# Reading a Nanobody's Interface with Ribonuclease VapC

An arginine on a helix of the bacterial ribonuclease VapC meets our starting nanobody in two ways, forming a salt bridge with an aspartate and a hydrogen bond with the backbone. Nearby lie a second arginine and a patch of hydrophobic side chains. Every complex here is a computer model, and every binding outcome is a prediction drawn from those models.

Target sequence: MANTAIHLDTCFLIRALVPGTEQDRRLRQWLREGQPLCMTSIAWTEFLCGPLKPEELVLAEQIVTVRIDYSEQDARRAAEFFNATGRRRGTLADCMIAASARERGAALVTMNVQDFQCFESFGLKLA

Starting nanobody: QVQLVESGGGPVEAGGSLRLSCAASGRTSNIKMMAWFRQAPGKEREFLSVLRLKDGSTSIADSVKGRFTMSRDPAKITVYLQMNGLKPEDTAVYYCAASYLALEPRASSDGFYDDWGQGTQVTVSS

Modelled complex:
Amino acid sequence: MANTAIHLDTCFLIRALVPGTEQDRRLRQWLREGQPLCMTSIAWTEFLCGPLKPEELVLAEQIVTVRIDYSEQDARRAAEFFNATGRRRGTLADCMIAASARERGAALVTMNVQDFQCFESFGLKLA
Amino acid sequence: QVQLVESGGGPVEAGGSLRLSCAASGRTSNIKMMAWFRQAPGKEREFLSVLRLKDGSTSIADSVKGRFTMSRDPAKITVYLQMNGLKPEDTAVYYCAASYLALEPRASSDGFYDDWGQGTQVTVSS
């Protein structure tokens, strides 16, 4: 069967572009294995908004071969996540990222596991 | 995983030529760059040349420019190093390496490559 897709969050990708980090090593192993690596348009936008060296963008575009559009179904799931976890200001982007991964059965990889743990009871996989 | 197997090394007289080859097998479709390095006894590993598989473009280290040429078989994941005008200081173990990313500014660093062959010995006699 095909490998389960991995969705990266922005912080993980930024760290993975720094040579020698744990995130770099994990990412390079996934590339060697041919693991599909994805980002939601929300996380990709956050990445592009950061200060980027041109070479970081070149690498990121090679690494993230699938950039996922945000759908109506994703919006409904994100709203469910937001409403079920306290409607906290500043968490909407996390809900959107989590919902996109959940709707596709993907595993989310993040530097901020504590920010996404609350979604595991709603079916989010964390890798 | 990818296996890289170098061949074509051996003894050669100064001024002579050798052609090294490196055949990649296994999960080769994800390879983006392949490179040649060498390591002489007691010295650090030295970058020689890199080839980008997407378009066949190459870059070669100044120390061997004009004498060494890198190329590939267009039909498969095999790269070559043509070595002309060999000198005793070219004596070394020659390694093939592969990377799953393409970025030329990092391509001369051995840390950029994730898979390595076991090497082939080149010995250049006076």
């Amino acid at each position: 069967m095909a490998n389960t897709a991995i969705h990266l969050d922005t912080c993980f990708l930024i760290r993975a572009l720094v040579p020698g980090t744990e995130q770099d090593r994990r990412l390079r192993q996934w590339l060697r294995e041919g693991q599909p690596l994805c980002m939601t348009s929300i996380a990709w936008t956050e990445f592009l908004c950061g200060p980027l060296k041109p070479e970081e963008l070149v690498l990121a575009e090679q690494i993230v071969t699938v950039r996922i559009d945000y759908s109506e179904q994703d919006a409904r799931r994100a709203a469910e996540f937001f409403n079920a976890t306290g409607r906290r200001r500043g968490t909407l982007a996390d809900c959107m990222i989590a919902a996109s991964a959940r709707e596709r059965g993907a595993a989310l990889v993040t530097m901020n596991v504590q920010d996404f743990q609350c979604f595991e009871s709603f079916g989010l996989k964390l890798a | 995983q990818v296996q890289l197997v170098e061949s074509g090394g051996g003894p050669v007289e100064a001024g002579g030529s050798l052609r090294l080859s490196c055949a990649a097998s296994g999960r080769t479709s994800n390879i983006k760059m392949m490179a040649w390095f060498r390591q002489a006894p007691g010295k650090e590993r030295e970058f020689l040349s890199v080839l980008r598989l997407k378009d066949g473009s190459t870059s070669i280290a100044d120390s061997v420019k004009g004498r060494f040429t890198m190329s590939r078989d267009p039909a498969k994941i095999t790269v070559y190093l043509q070595m002309n005008g060999l000198k005793p200081e070219d004596t070394a173990v020659y390694y093939c390496a592969a990377s799953y990313l393409a970025l030329e500014p990092r391509a001369s660093s051995d840390g950029f490559y994730d898979d390595w062959g076991q090497g082939t010995q080149v010995t250049v006699s006076s």

Numbering runs sequentially along each chain, with no antibody numbering scheme. The two target arginines are R28 and R32, and the patch includes target L31, L59 and I63. The nanobody reaches this site mainly through its CDR3 loop, with help from CDR1.

All substitutions are in the binder. Each candidate is compared with the parent, the best design so far, and its substitutions carry forward only if it replaces that parent.

## 1. N30→Q and L101→I

Problem: Binder N30, in CDR1, only grazes target L31, R32 and G34, while L101, in CDR3, rests against target L31, L59 and I63. Do these substitutions bring about stronger predicted binding than the parent's?

Solution: No, predicted binding weakens greatly, and no reliable pose emerges. Isoleucine branches closer to the backbone than leucine and may fit the patch poorly, though the glutamine could also be responsible.

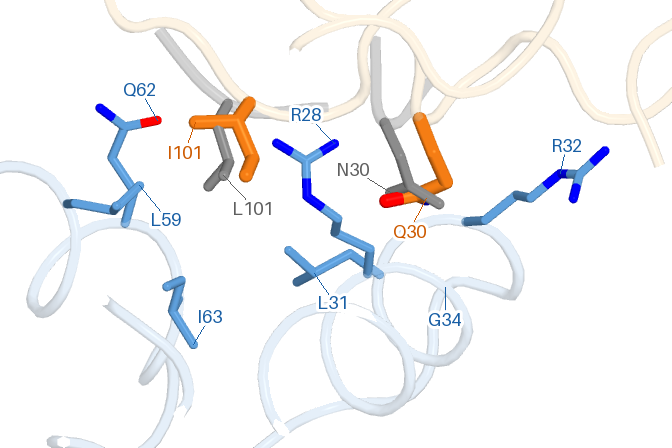
L101→I and N30→Q near target L31, R32, L59 and I63, with old side chains gray, new ones orange and target residues blue. Each close-up shows one of several predicted models, with close polar atoms joined by dashes; the description keeps to bonds found in a majority of the models.

## 2. F112→Y and D115→N

Problem: In CDR3, the backbone of F112 hydrogen-bonds to target R28, and D115 forms a salt bridge with target R32. Is this candidate expected to keep, gain or lose binding?

Solution: It is likely to lose a great deal, and its placement is uncertain. Asparagine gives up the charge that pairs with the arginine, while tyrosine adds a hydroxyl that needs room and a partner. Either could matter.

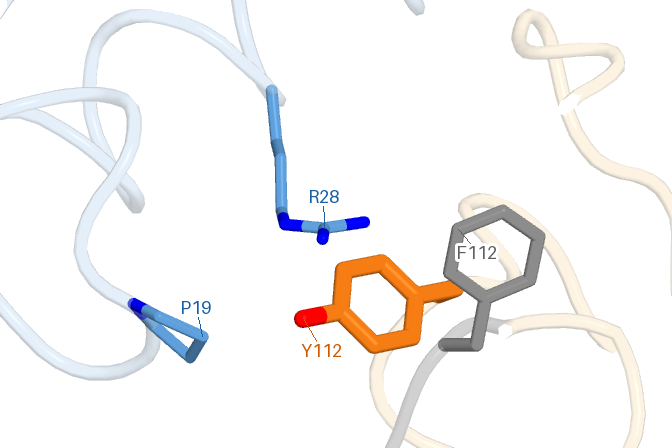
F112→Y beside target P19 and R28.

## 3. A102→Y and R106→S

Problem: Binder A102 hydrogen-bonds through its backbone to target Q62. R106, also in CDR3, lies against target P19 and bonds to the backbone of target L17. Is predicted binding diminished in this candidate?

Solution: Yes, it is diminished. Y102 keeps the backbone bond, but S106 makes no lasting contact, and binder R27 loses its bond to target E33. Serine is probably too short to reach the target loop, although the tyrosine may share the blame.

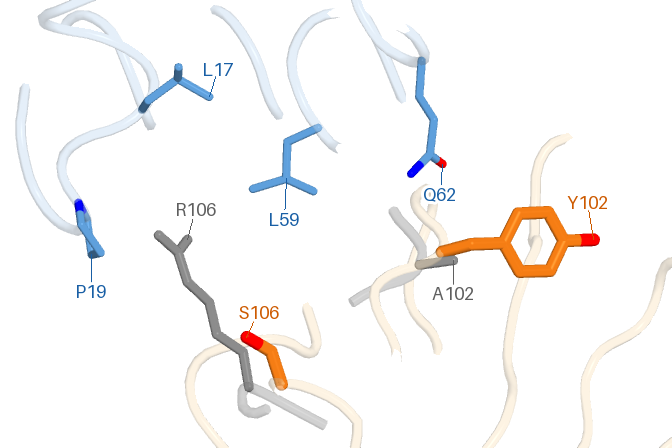
A102→Y and R106→S with target L17, P19, L59 and Q62.

## 4. Y100→V and F112→M

Problem: Binder Y100, in CDR3, leans on target L31 and R32, and the backbone of F112 bonds to target R28. Does this pair leave the target bound more firmly in the model?

Solution: No, far less firmly by prediction, with no trustworthy pose. Valine may be too short to cover the helix, or flexible methionine may support the loop less well than a ring does.

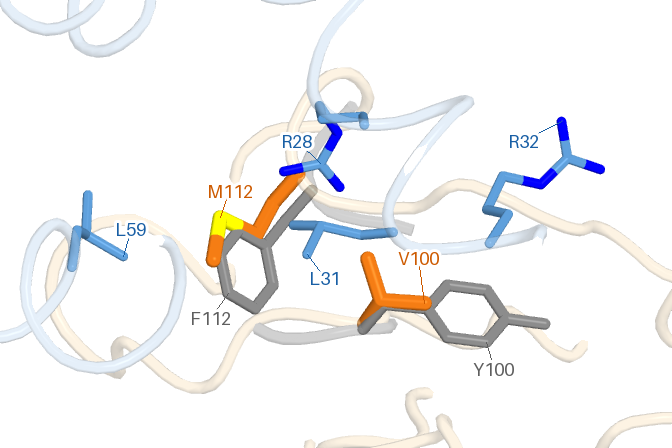
Y100→V and F112→M near target R28, L31, R32 and L59.

## 5. Y100→L and D115→W

Problem: Binder Y100 contacts target L31 and R32, and D115 pairs with the charge of that same arginine. Does this candidate lose predicted affinity?

Solution: No, it is predicted to gain affinity, and it becomes the parent. L100 keeps the tyrosine's partners, W115 lies against target R32, and binder D114 now bridges to target R32 as well as R28. Binder L101 gains contact with target R28, and F112 with target L59, while binder R27 stops packing against target E33.

An arginine offers a hydrocarbon stem and a flat face as well as a charge. Tryptophan plausibly uses that surface while D114 takes over the charge pairing, but we cannot divide the credit between the substitutions.

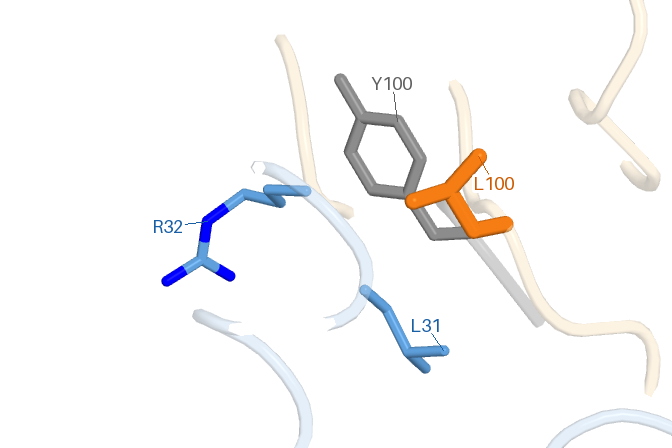
Y100→L against target L31 and R32.

## 6. S99→Q and R106→M

Problem: In this parent's CDR3, S99 hydrogen-bonds to target R28 and R106 touches target P19. What happens to predicted binding with these substitutions?

Solution: It probably deteriorates sharply, and the model finds no convincing arrangement. Glutamine may be too long for the serine's place, while methionine keeps much of arginine's reach but lacks its polar tip.

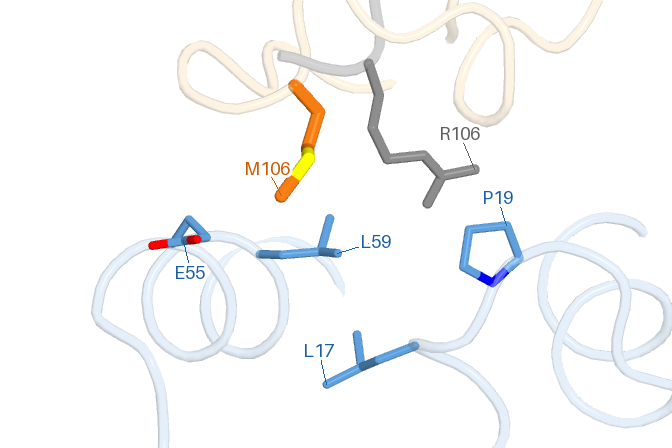
R106→M with target L17, P19, E55 and L59.

## 7. R27→N and L103→M

Problem: Binder R27, in CDR1, bonds to the backbone of target E33. L103, in CDR3, sits against target E55, V58 and L59. Does this pair bring about stronger predicted binding?

Solution: No, predicted binding is much weaker. N27 has no persistent contact, and M103 keeps target E55 and L59 but loses V58. Asparagine probably falls short of the target, and unbranched methionine may cover the helix less fully.

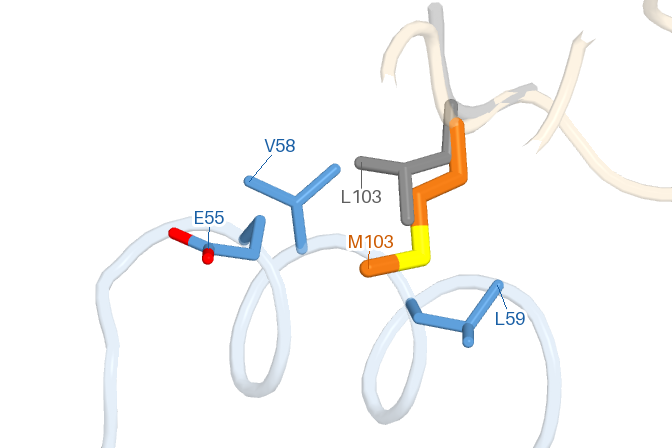
L103→M beside target E55, V58 and L59.

## 8. L100→Y and G111→R

Problem: Binder L100 touches target L31 and R32, whereas G111, in CDR3, has no regular partner. Should we expect this candidate to keep, gain or lose binding?

Solution: We should expect a large loss, with no dependable pose. Tyrosine is accommodated in the starting design, so suspicion falls on R111, which restricts the backbone and adds positive charge near an arginine-bearing site. Tyrosine might also fit less well alongside binder W115.

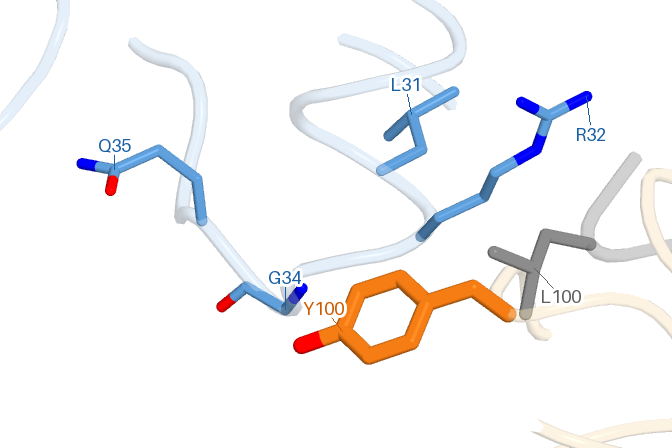
L100→Y with target L31, R32, G34 and Q35.

## 9. L101→W and R106→F

Problem: Binder L101 now nestles among target R28, L31, L59, Q62 and I63, and R106 touches target P19. Is predicted binding diminished by these aromatic replacements?

Solution: Yes, greatly, and the complex cannot be placed with confidence. Tryptophan may overfill the leucine's space, and phenylalanine may be a poor stand-in for a flexible, charged side chain.

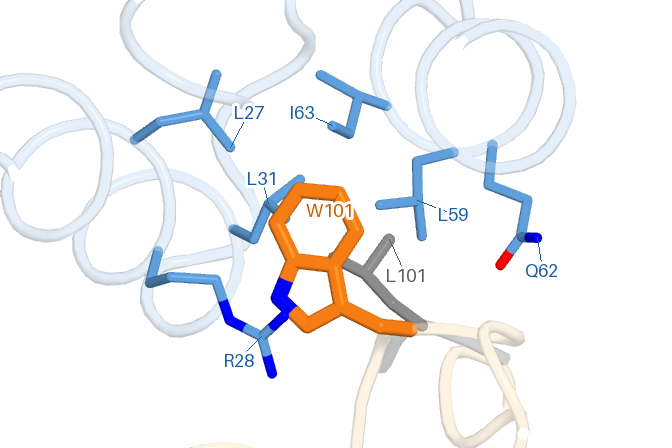
L101→W, laid onto the parent's pose, among target R28, L31, L59, Q62 and I63.

## 10. L100→F and L103→M

Problem: Binder L100 meets target L31 and R32, while L103 meets target E55, V58 and L59. Is the target predicted to be held more firmly with both leucines replaced?

Solution: No, the prediction is far less firm binding, without a settled pose. Both new residues are hydrophobic, so shape may be the issue. L103→M also appears in candidate 7, which makes it a suspect without clearing the phenylalanine.

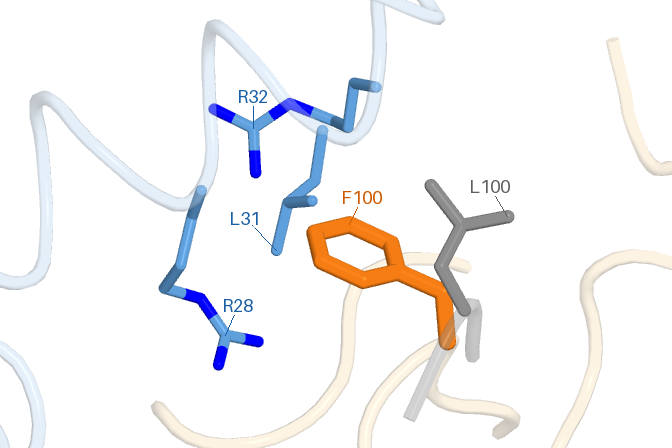
L100→F near target R28, L31 and R32.

## 11. R27→N and S99→R

Problem: Binder R27 bonds to the backbone of target E33, and S99 bonds to target R28. Does this candidate lose predicted affinity?

Solution: Yes, a large amount of predicted affinity is lost, and no credible pose appears. R99 would put a bulky positive group beside target R28, and N27 may again lack the necessary reach.

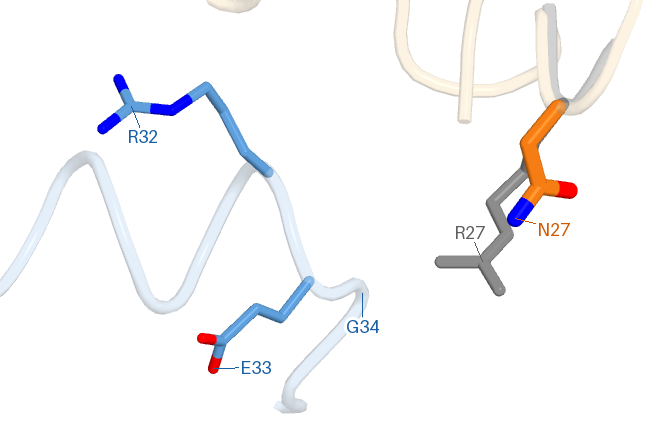
R27→N, laid onto the parent's pose, near target R32, E33 and G34.

## 12. K32→A and D110→L

Problem: Binder K32, in CDR1, rests on target Q62, while D110, in CDR3, makes no sustained contact. What happens to predicted binding when the binder carries this pair?

Solution: It probably deteriorates. A32 hardly reaches target Q62, L110 finds no partner, and binder D114 stops packing against target R32. Binder R106 gains a salt bridge with target E55, and R27 regains packing against target E33. The lost packing may outweigh these gains, or an exposed leucine may carry its own cost.

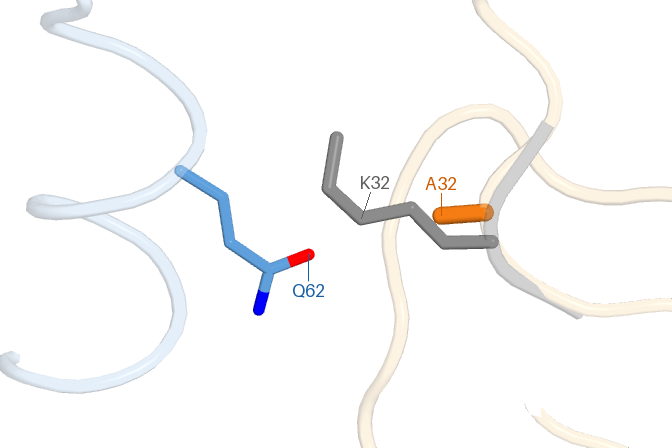
K32→A beside target Q62.

## 13. F112→L and D114→E

Problem: Binder F112 bonds through its backbone to target R28 and touches target L59. D114, in CDR3, forms salt bridges with target R28 and R32. Do these conservative substitutions strengthen predicted binding?

Solution: No, predicted binding falls steeply, and the pose is unresolved. Glutamate keeps the charge but shifts it outward, perhaps spoiling the fit between the arginines. Leucine may also fail to fill the ring's space.

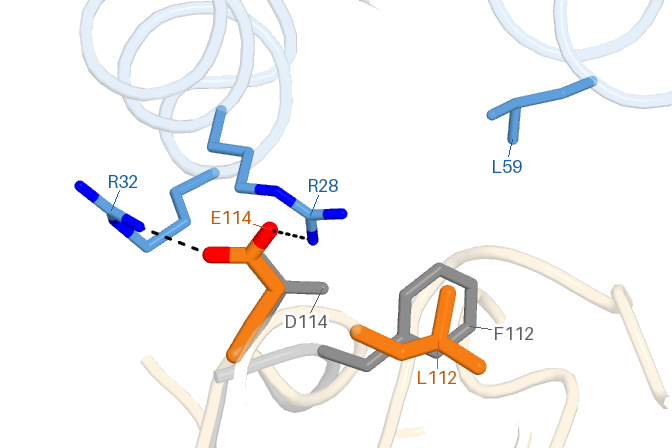
D114→E and F112→L with target R28, R32 and L59.

## 14. P105→S and D110→E

Problem: Neither P105 nor D110, both in the binder's CDR3, holds a steady contact with the target. Is this candidate expected to keep, gain or lose binding?

Solution: It is likely to gain binding, and it becomes the parent. S105 hydrogen-bonds to target E55, while E110 remains out of steady contact. Serine can donate a hydrogen bond where proline cannot, which is the simplest explanation, though glutamate may contribute indirectly.

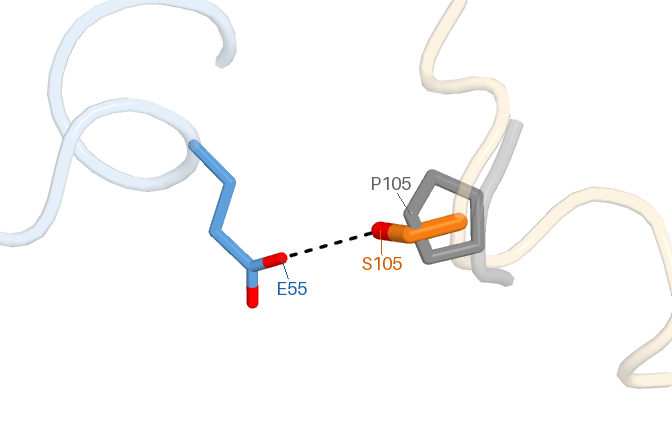
P105→S beside target E55.

## 15. L100→E and D114→A

Problem: Binder L100 lies against target L31 and R32, and D114 both packs against and pairs with target R28 and R32. Is predicted binding diminished when the negative charge moves from position 114 to 100?

Solution: Yes, severely, and the model offers no secure pose. Alanine cannot form the salt bridges, and glutamate would set a charge against hydrophobic target L31. Both are plausible costs.

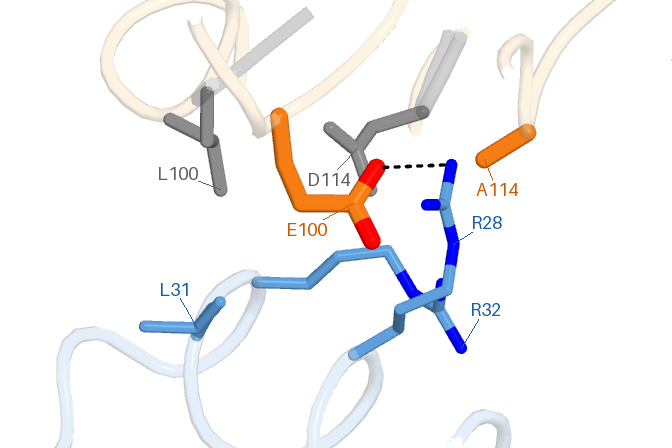
L100→E and D114→A with target R28, L31 and R32.

## 16. S99→A and W115→D

Problem: In the current parent, S99 only brushes target R28, and W115 lies against target R32. Does this pair leave the target more firmly bound in the model?

Solution: No, it is predicted to be less firmly bound. A99 has no stable contact, and D115 scarcely meets target R32. Binder R27 gains packing against target E33, but K32, L101 and R106 lose theirs against target Q62, R28 and P19, respectively. This supports a role for tryptophan, although the missing serine may matter too.

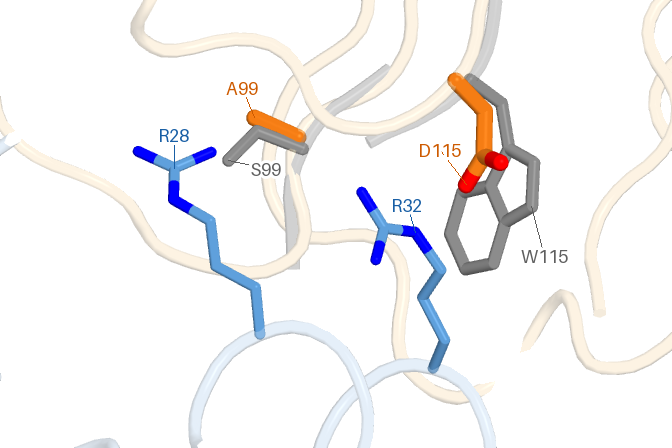
W115→D and S99→A near target R28 and R32.

## 17. L101→F and R106→H

Problem: Binder L101 contacts target R28, L31, L59, Q62 and I63. R106 touches target P19 but sits close to the like charge of target R28. Does this candidate lose predicted affinity?

Solution: Yes, the predicted loss is large. F101 keeps the leucine's partners except target Q62, and H106 merely skims target E55. Binder K32 loses its contact with target Q62, and S105 and F112 lose their hydrogen bonds. In CDR1, N30 gains bonds to the backbone of target L31 and R32, and R27 packs against target E33. The interface appears to shift, perhaps to accommodate the rings.

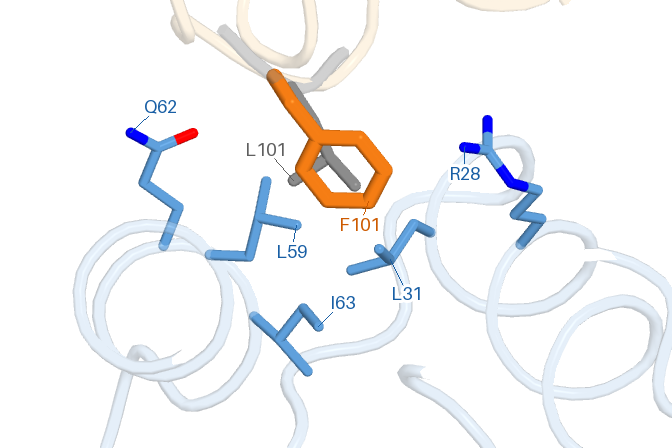
L101→F among target R28, L31, L59, Q62 and I63.

## What the target asks of a binder

The best design is candidate 14, carrying Y100→L, P105→S, D110→E and D115→W. It is predicted to bind far better than the start, with moderate confidence in the modelled interface.

Final nanobody: QVQLVESGGGPVEAGGSLRLSCAASGRTSNIKMMAWFRQAPGKEREFLSVLRLKDGSTSIADSVKGRFTMSRDPAKITVYLQMNGLKPEDTAVYYCAASLLALESRASSEGFYDWWGQGTQVTVSS

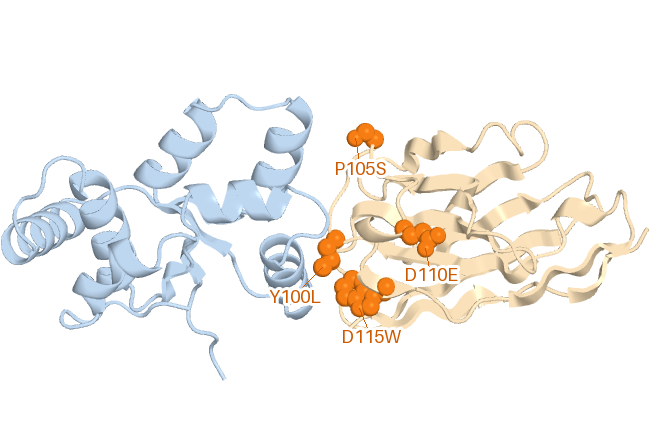
The whole final complex, with the target pale blue, the binder pale orange and side chains that differ from the start as orange spheres.

Because substitutions come in pairs, each preference is an inference. The predictions favor binder leucines at 100, 101 and 103, covering target L31, V58, L59 and I63. For target R28 and R32, they favor a short acid at binder 114, with tryptophan at 115 lying against the latter arginine and phenylalanine at 112 bonding to the former through its backbone.

Around this core, the predictions favor small serines at binder 99 and 105, the second donating a hydrogen bond to target E55, and a backbone bond from binder 102 to target Q62. Long side chains at binder R27, K32 and R106 reach target E33, Q62 and P19, respectively.

The predictions argue against rings at binder 101, methionine at 103, bulk at 99, and shortening those long side chains. They also disfavor replacing F112, or moving or removing the charge at 114, even when the replacement looks chemically similar.